Designing a nanobody against C-factor

The target is C-factor from leotiomyceta: MPGSTLATKTVLIVGANRGMGLAFAQQYAQRGWVVHGTFRKESRGEAAELLKLDCPTYELDFVDEDSINAASKAFGSQPLDLLINCAAGGNGPDKMEDTTAEELTRNLRVTTVNAVITNISSNAGSISDNDSDGNLSYRVAKAALNMVSVSTARELAPEGIACIALHPGWVKTKMSGFTGHMGPDEAVTRMLKVLDGIGMSKTGRFFHRDGQELAW

The starting nanobody binder, numbered sequentially along its chain: QVQLQESGGGLVQAGGSLRLSCAASGSISSILEAGWYRQAPGKEREFVATIDSYDTTHYADSVKGRFTISRDNAKNTVYLQMNSLKPEDTAVYYCAVMALLLDGRGRLRDYWGQGTQVTVSS

The two are predicted to dock like this:
Amino acid sequence: MPGSTLATKTVLIVGANRGMGLAFAQQYAQRGWVVHGTFRKESRGEAAELLKLDCPTYELDFVDEDSINAASKAFGSQPLDLLINCAAGGNGPDKMEDTTAEELTRNLRVTTVNAVITNISSNAGSISDNDSDGNLSYRVAKAALNMVSVSTARELAPEGIACIALHPGWVKTKMSGFTGHMGPDEAVTRMLKVLDGIGMSKTGRFFHRDGQELAW
Amino acid sequence: QVQLQESGGGLVQAGGSLRLSCAASGSISSILEAGWYRQAPGKEREFVATIDSYDTTHYADSVKGRFTISRDNAKNTVYLQMNSLKPEDTAVYYCAVMALLLDGRGRLRDYWGQGTQVTVSS
């Protein structure tokens, strides 16, 4: 029987066409995982590197409920071990992101046992640790994502599905401001080590990319 | 309450060296990431160097090979050794740290120093 001597794992990366999402897709592909990636319809022209991976892709936009339903239906009942949401702060409003992330997660949970859901968030969204008055819109979006993470973890715990929020640190992206100078590939390499250790004992928690637990 | 104290700035001749220090005081468990940034008169603040908890470093191209960032975890202090200084390095230098607070609650905060002047004369 040619093929893997180990069980093949599957990852779905929401927002996989650039930045950390693309780095996740590339690095999990290098590990031999089955990679699925999404990108927004208007970003198709920026998805060339994702498409080179020859992996299934889906058009998905959190402000477009039909696109979420279509992506969920197209993915169907395939096995899924890891869901990574890198679409934070995109085009979606906070309410739409909360609803659509939960809806996508609900559709996938039926077919996935011992899976991990990871939302790429930020300490800017920590309510207990908020002592800043800047960047309100970003903070509100990340706080909503943190709440989604905790709520999803509690809802899916009976299914054996873990959910965490993950702060990537100061990463060089168009959205990170001038403090972020670590490249997305390096940041993702660190986060893969964190994700390798995530299971039900750590569900409903918030981590820095180097493994330290953070306050909500 | 956490505060950053920058020191080591001053006036130096071109080709000279300075060592900047940024000491974090208060209830800090650890510094996860730290960096130095600078702002010359009439210019935007720009990146100089960063270091993280694994001592991984990144430098702006304009300072690579001349500047070295380092840290002392026991003192919660970040350093910038600046060698072969040029008049173009004249700026106010700011320290920034991402620090995990010593309160058992996992609180993570970014702090900025008040800045220290570095002036390089030709």
């Amino acid at each position: 029987m040619p093929g893997s001597t180990l069980a093949t794992k599957t990852v779905l990366i929401v927002g996989a066409n650039r930045g950390m999402g693309l780095a996740f897709a590339q690095q999990y592909a290098q590990r031999g995982w089955v990679v699925h990636g999404t990108f927004r319809k208007e970003s198709r022209g920026e998805a060339a590197e994702l498409l080179k991976l020859d992996c299934p892709t889906y058009e998905l936009d959190f402000v477009d409920e039909d696109s979420i339903n279509a992506a969920s239906k197209a993915f169907g009942s395939q096995p899924l071990d890891l869901l990574i949401n890198c679409a934070a702060g995109g085009n979606g409003p906070d309410k739409m992101e909360d609803t659509t992330a939960e809806e996508l997660t609900r559709n996938l949970r039926v077919t996935t046992v011992n899976a991990v859901i990871t939302n790429i968030s930020s300490n800017a969204g920590s309510i207990s640790d908020n002592d800043s008055d800047g960047n309100l819109s970003y903070r509100v979006a990340k706080a909503a994502l943190n709440m989604v993470s905790v709520s999803t973890a509690r809802e899916l715990a009976p299914e054996g599905i873990a959910c965490i929020a993950l702060h990537p640190g100061w990463v060089k992206t168009k959205m990170s401001g001038f403090t972020g100078h670590m490249g997305p590939d390096e940041a993702v390499t660190r986060m893969l080590k964190v994700l390798d250790g995530i299971g039900m004992s750590k569900t409903g928690r918030f981590f820095h990319r180097d493994g330290q637990e953070l306050a909500w | 309450q956490v505060q950053l104290q920058e020191s080591g700035g001053g006036l130096v001749q071109a080709g000279g060296s300075l060592r900047l220090s940024c000491a974090a005081s208060g209830s800090i468990s650890s510094i996860l990431e730290a960096g130095w940034y600078r702002q010359a008169p009439g210019k935007e603040r720009e990146f100089v160097a960063t270091i993280d908890s694994y001592d991984t470093t990144h430098y702006a191209d304009s300072v690579k090979g001349r500047f070295t960032i380092s840290r002392d975890n026991a003192k919660n202090t970040v350093y910038l050794q600046m060698n072969s200084l040029k008049p173009e390095d004249t700026a106010v230098y700011y320290c920034a740290v991402m620090a995990l607070l010593l309160d058992g609650r996992g609180r993570l905060r970014d702090y900025w120093g008040q800045g220290t002047q570095v002036t390089v004369s030709s």

All structures and outcomes here are computed predictions, not measurements.

Q: True or false: swapping the binder's Glu33 to Lys would favor binding.

A: False; it is predicted to disfavor binding. In CDR1, Glu33 forms a salt bridge with target Arg209 and hydrogen bonds with target His208 and the Trp170 backbone. The mutant cannot be placed reliably, but lysine would plausibly repel that arginine.

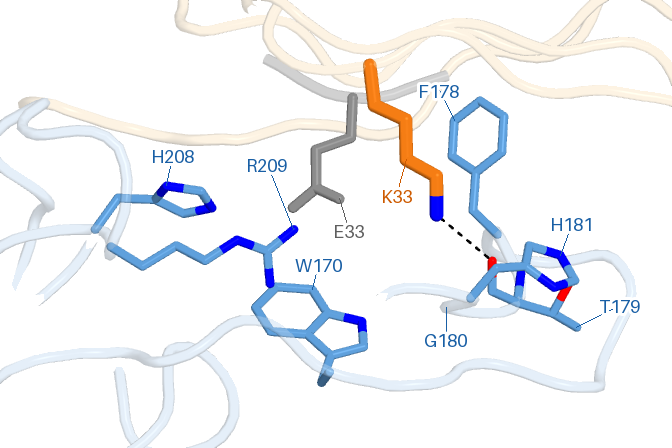
Glu33 to Lys near target Trp170, His208 and Arg209, with the old side chain gray, the new one orange and target residues blue. Each close-up shows one of several predicted models, with close polar atoms joined by dashes; only those that persist from model to model count as bonds in the text.

Q: With Thr50 to Ile, Tyr54 to Phe and Arg109 to Trp, would you expect a stronger or weaker binder?

A: Weaker, by prediction. In CDR2, Thr50 grazes target Thr179, and Tyr54 rests against target Arg190 and Asp210. In CDR3, Arg109 makes salt bridges to target Asp129 and Asp131, which tryptophan cannot form. The mutant's position is uncertain, and no single swap can be blamed.

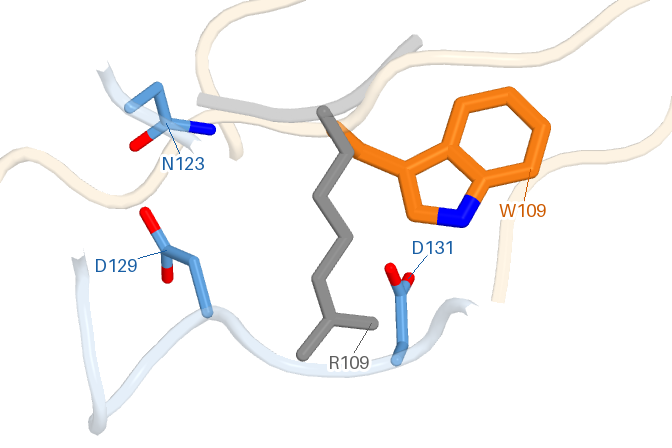
Arg109 to Trp beside target Asp129 and Asp131.

Q: Suppose we swap His58 to Lys and Arg105 to Trp. Would that be an upgrade for binding?

A: No, a predicted downgrade. His58 in CDR2 lies against target Met182 and hydrogen bonds to target Glu186, while Arg105 in CDR3 makes little contact. Flexible lysine may fit less well than the ring, though the new contacts are unresolved.

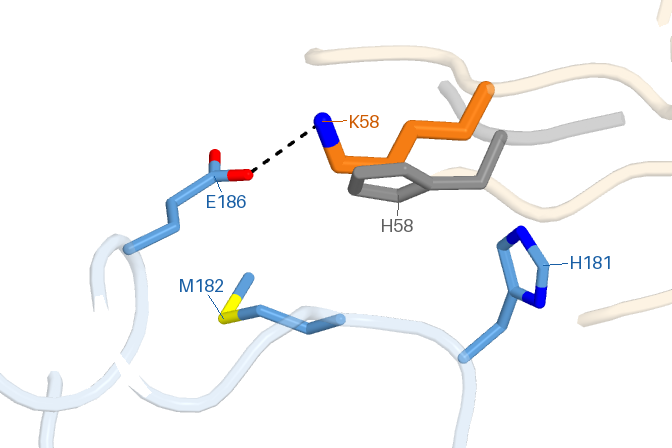
His58 to Lys beside target Met182 and Glu186.

Q: True or false: Leu32 to Arg, Glu33 to Asn and Ala96 to Thr would favor binding.

A: False; modelled binding weakens. Leu32 in CDR1 leans on target His208 and Gln212, and Ala96 in CDR3 skims target Trp170. No dependable pose emerges, but adding a positive charge and removing a negative one near target Arg209 is a likely cost.

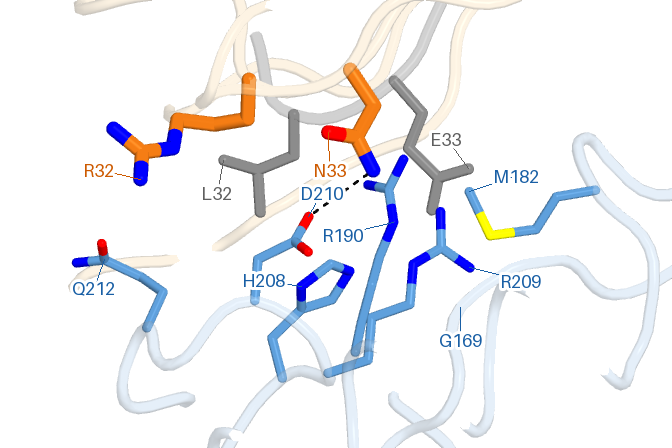
Glu33 to Asn and Leu32 to Arg near target His208, Arg209 and Gln212.

Q: Would Arg109 to His and Asp110 to Ala give a stronger or weaker binder?

A: Stronger, by prediction, and this mutant becomes the current lead. His109 replaces two salt bridges with a hydrogen bond to target Asp129, and Ala110 gives up contact with target Trp170. Nearby, binder Ala96 reaches target Phe178, and framework Trp112 bonds to the backbone of target Ser176, while binder Glu33 loses its bond to target Trp170. These trades do not clearly explain the gain.

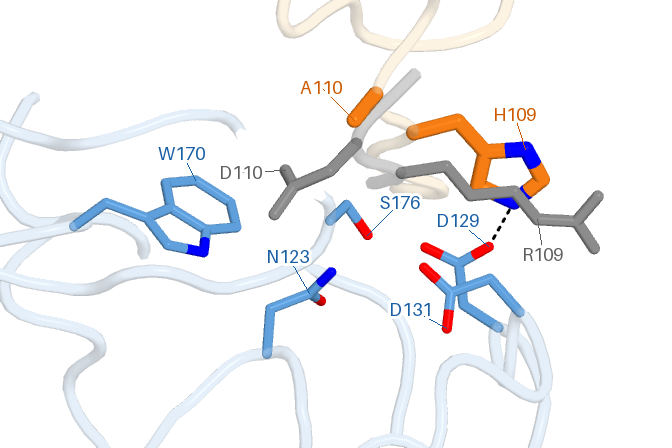
Arg109 to His and Asp110 to Ala near target Asp129, Asp131 and Trp170.

Q: Suppose we swap Leu32 to Phe and Glu33 to Gly. Is that an upgrade?

A: No, a large predicted downgrade. In the current lead, Leu32 contacts target His208 and Gln212, and Glu33 pairs with target Arg209. Glycine cannot keep that salt bridge, and phenylalanine may crowd its neighbors, though the mutant's placement is unreliable.

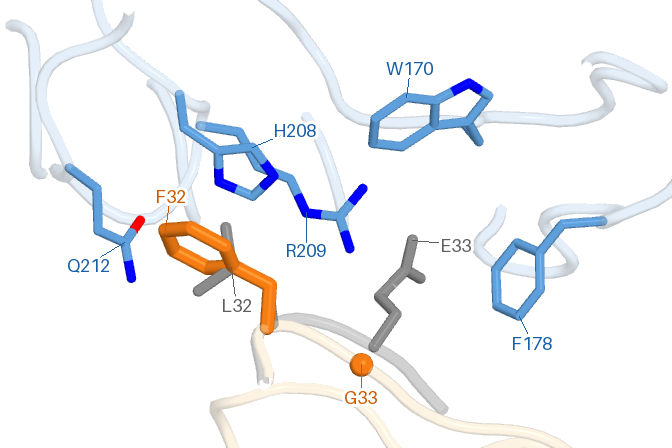
Leu32 to Phe and Glu33 to Gly, laid onto the earlier pose near target His208, Arg209 and Gln212.

Q: True or false: relative to the current lead, Asp52 to Tyr and Leu108 to Asn would favor binding.

A: False; predicted binding falls sharply. Asp52 in CDR2 forms a salt bridge with target Arg190. Leu108 in CDR3 nestles against target Asn123, Trp170 and Leu214. Losing either the charge pair or the nonpolar packing could hurt, and there is no trustworthy pose to inspect.

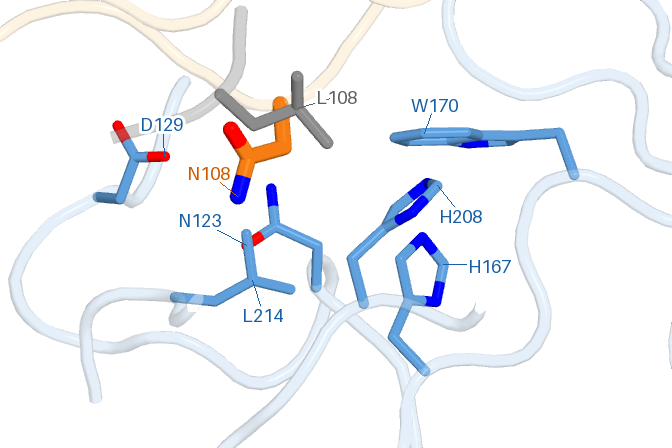
Leu108 to Asn, laid onto the earlier pose near target Asn123, Trp170 and Leu214.

Q: With Thr56 to Trp and Leu108 to Thr, is the binder stronger or weaker?

A: Much weaker, as modelled. Thr56 in CDR2 hydrogen bonds to target Arg190, where tryptophan may be too bulky. Threonine at 108 offers less nonpolar surface to target Leu214. The new contacts are unknown, and this mutant cannot separate the two effects.

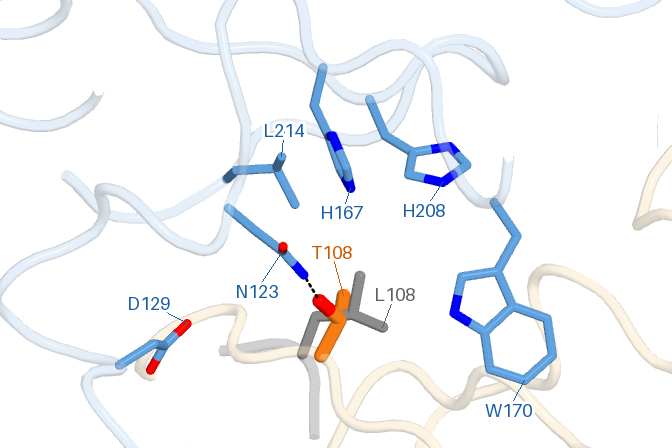
Leu108 to Thr near target Asn123, Trp170 and Leu214.

Q: Suppose we swap Tyr54 to Leu, Ala96 to Leu and Ala110 to Asp. Is that an upgrade?

A: Yes, a predicted upgrade, and all three enter the current lead. Leu54 keeps contact with target Arg190 but leaves Asp210. Leu96 reaches target Trp170 and Thr179. The restored Asp110 hydrogen bonds to that tryptophan, and binder Glu33 regains its bonds to target Trp170 and His208. This polar network may contribute, although no swap is isolated.

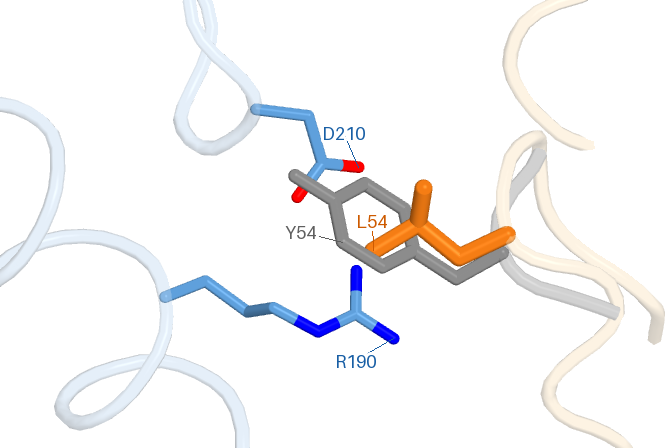
Tyr54 to Leu beside target Arg190 and Asp210.

Q: True or false: Leu54 to Thr, Leu96 to Gln and Leu108 to Ile would favor binding.

A: False; they are predicted to disfavor it greatly. Leu54 touches target Arg190, Leu96 meets target Trp170 and Thr179, and Leu108 fits against target Asn123 and Leu214. Added polarity or altered branching could spoil these fits, but the mutant cannot be positioned with confidence.

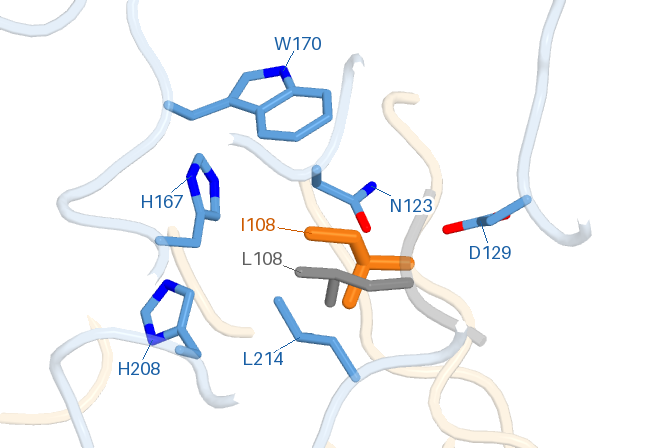
Leu108 to Ile near target Asn123 and Leu214.

Q: Would Leu96 to Met and Leu108 to Thr make a stronger or weaker binder?

A: Neither; predicted binding is comparable, so the current lead stays. Met96 still contacts target Trp170 and Thr179. Thr108 hydrogen bonds to target Asn123 and still touches Leu214. This tolerance suggests that Trp56 was the greater problem in the earlier Thr108 mutant, although the backgrounds differ.

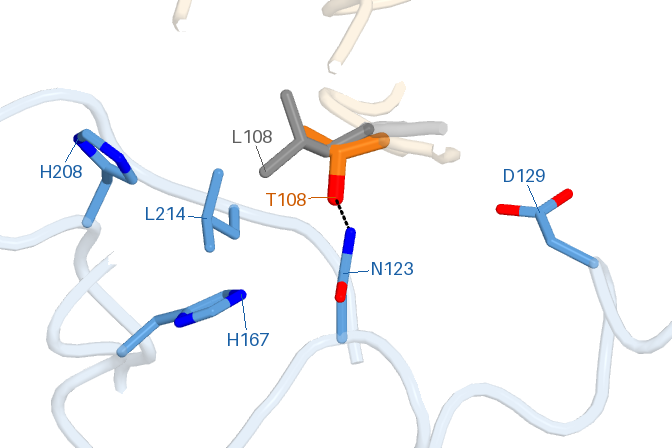
Leu108 to Thr beside target Asn123 and Leu214.

Q: Suppose we swap Thr56 to Ser, Gly104 to Arg and Arg105 to Pro. Would that be an upgrade?

A: Yes, a computed upgrade, and this becomes the current lead. Position 56 shifts its hydrogen bond from target Arg190 to Glu186. In CDR3, Arg104 forms a salt bridge with target Asp129 where glycine had no steady contact. Pro105, like the arginine before it, only brushes target Ala215, but it may stiffen the loop. Any of the three could contribute.

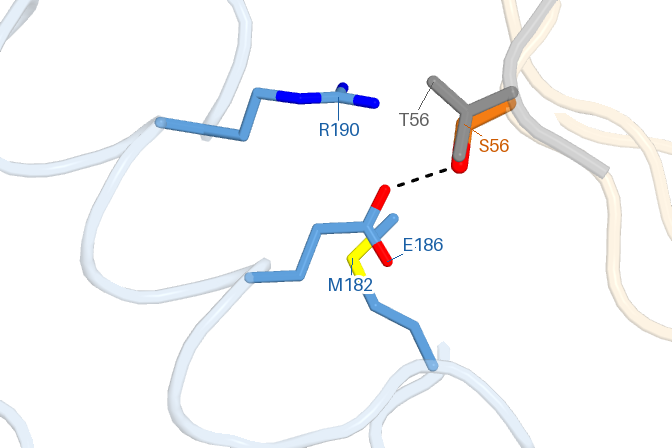
Thr56 to Ser near target Glu186 and Arg190.

Q: True or false: Leu96 to Ala would favor binding.

A: True, by prediction, and the current lead takes this swap. Leucine lies against target Trp170 and Thr179, whereas alanine hardly reaches Trp170. An unfavorable approach of binder Asp52 to target Glu186 also disappears. The smaller residue may let the interface settle better, which suggests that Leu96 was carried along earlier by its companion swaps.

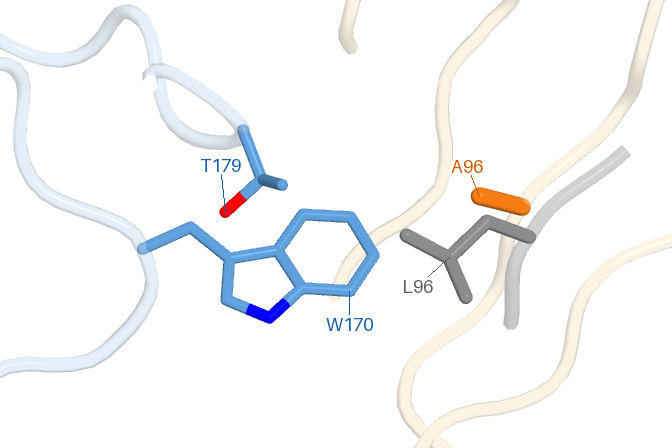
Leu96 to Ala beside target Trp170 and Thr179.

Q: With Ser56 to Tyr, Leu100 to Ile and Gly106 to Tyr, would you call the binder stronger or weaker?

A: Far weaker, by prediction. Tyr56 loses the hydrogen bond to target Glu186, and Ile100 in CDR3 loosens contact with target Gln212. Tyr106 keeps the backbone bond to target Ala215 and adds packing along Glu213, Leu214 and Ala215. Extra contact is evidently not enough, and bulk at 56 is again a suspect.

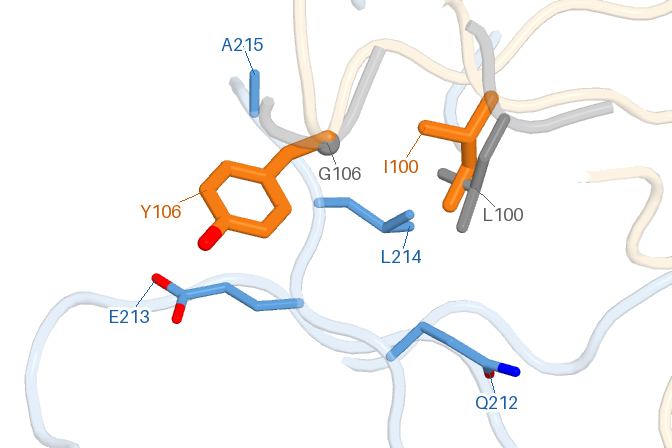
Gly106 to Tyr and Leu100 to Ile along target Gln212 through Ala215.

Q: Suppose we swap Glu33 to Gln, Arg107 to Lys and Leu108 to Gly. Is that an upgrade?

A: No, a steep predicted downgrade. Gln33 keeps the hydrogen bonds but loses the salt bridge to target Arg209. Lys107 trades a salt bridge with target Asp129 for hydrogen bonds to target Ser128 and the Trp216 backbone. Gly108 keeps its backbone bond to target Asn123 but loses packing there and on Leu214. Hydrogen bonds seem unable to offset these combined losses.

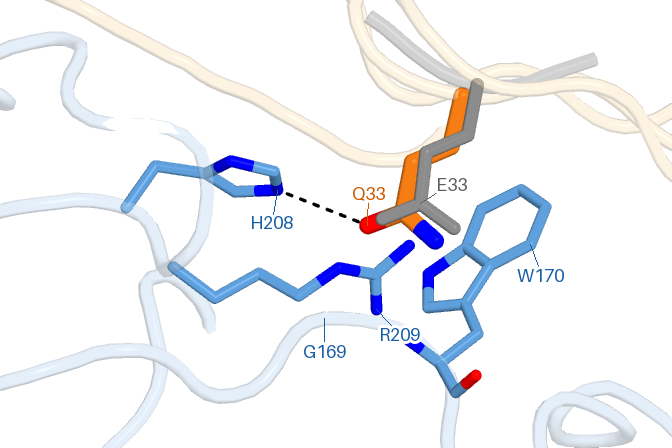
Glu33 to Gln near target Trp170, His208 and Arg209.

Q: True or false: Arg104 to Gly, Pro105 to Arg and His109 to Ser would favor binding.

A: False; binding is expected to weaken. Gly104 loses the hydrogen bond that arginine now makes to target Ser128, and position 105 remains peripheral. Ser109 still bonds to target Asp129 but lacks histidine's packing there and its bond to target Asp131. A looser hold on this target loop may be the cause.

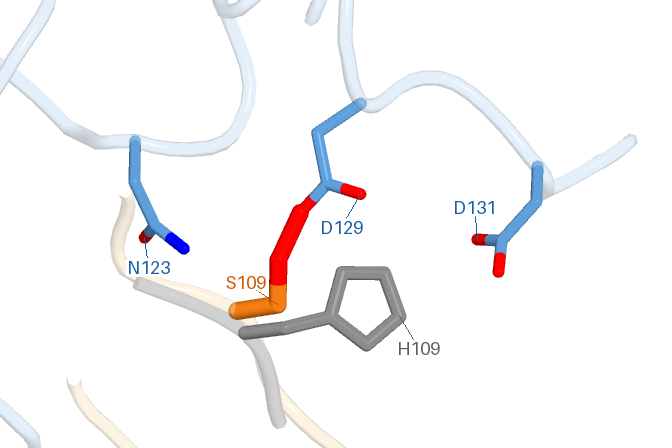
His109 to Ser beside target Asp129 and Asp131.

The best design overall carries Tyr54 to Leu, Thr56 to Ser, Gly104 to Arg, Arg105 to Pro and Arg109 to His. Its interface is confidently modelled, and it is predicted to bind far better than the start.

Its sequence is: QVQLQESGGGLVQAGGSLRLSCAASGSISSILEAGWYRQAPGKEREFVATIDSLDSTHYADSVKGRFTISRDNAKNTVYLQMNSLKPEDTAVYYCAVMALLLDRPGRLHDYWGQGTQVTVSS

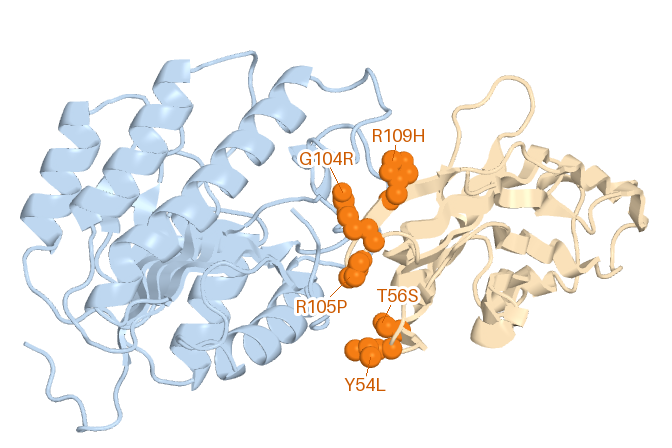
The final complex, with the target pale blue, the binder pale orange and side chains that differ from the start as orange spheres.

Against this target, the predictions favor matched charges: binder Glu33 facing target Arg209, and binder Asp52 facing target Arg190 and Arg209. The target loop bearing Ser128, Asp129 and Asp131 suits the hydrogen bond donors Arg104, Arg107 and His109 on the binder. Target Glu186 accepts bonds from binder Ser56 and His58.

The favored design packs binder Leu32 and Leu100 against target Gln212, binder Leu54 against target Arg190, and binder Leu108 against target Leu214, where threonine can be tolerated. Around target Trp170 it keeps binder Met98 and Asp110, with alanine preferred to leucine at 96. The predictions argue against removing the acid at 33, placing a large aromatic at 56 or stripping the side chain from 108. Only Glu33 to Lys and Leu96 to Ala are tested alone, so the other preferences are inferred from grouped swaps and modelled contacts.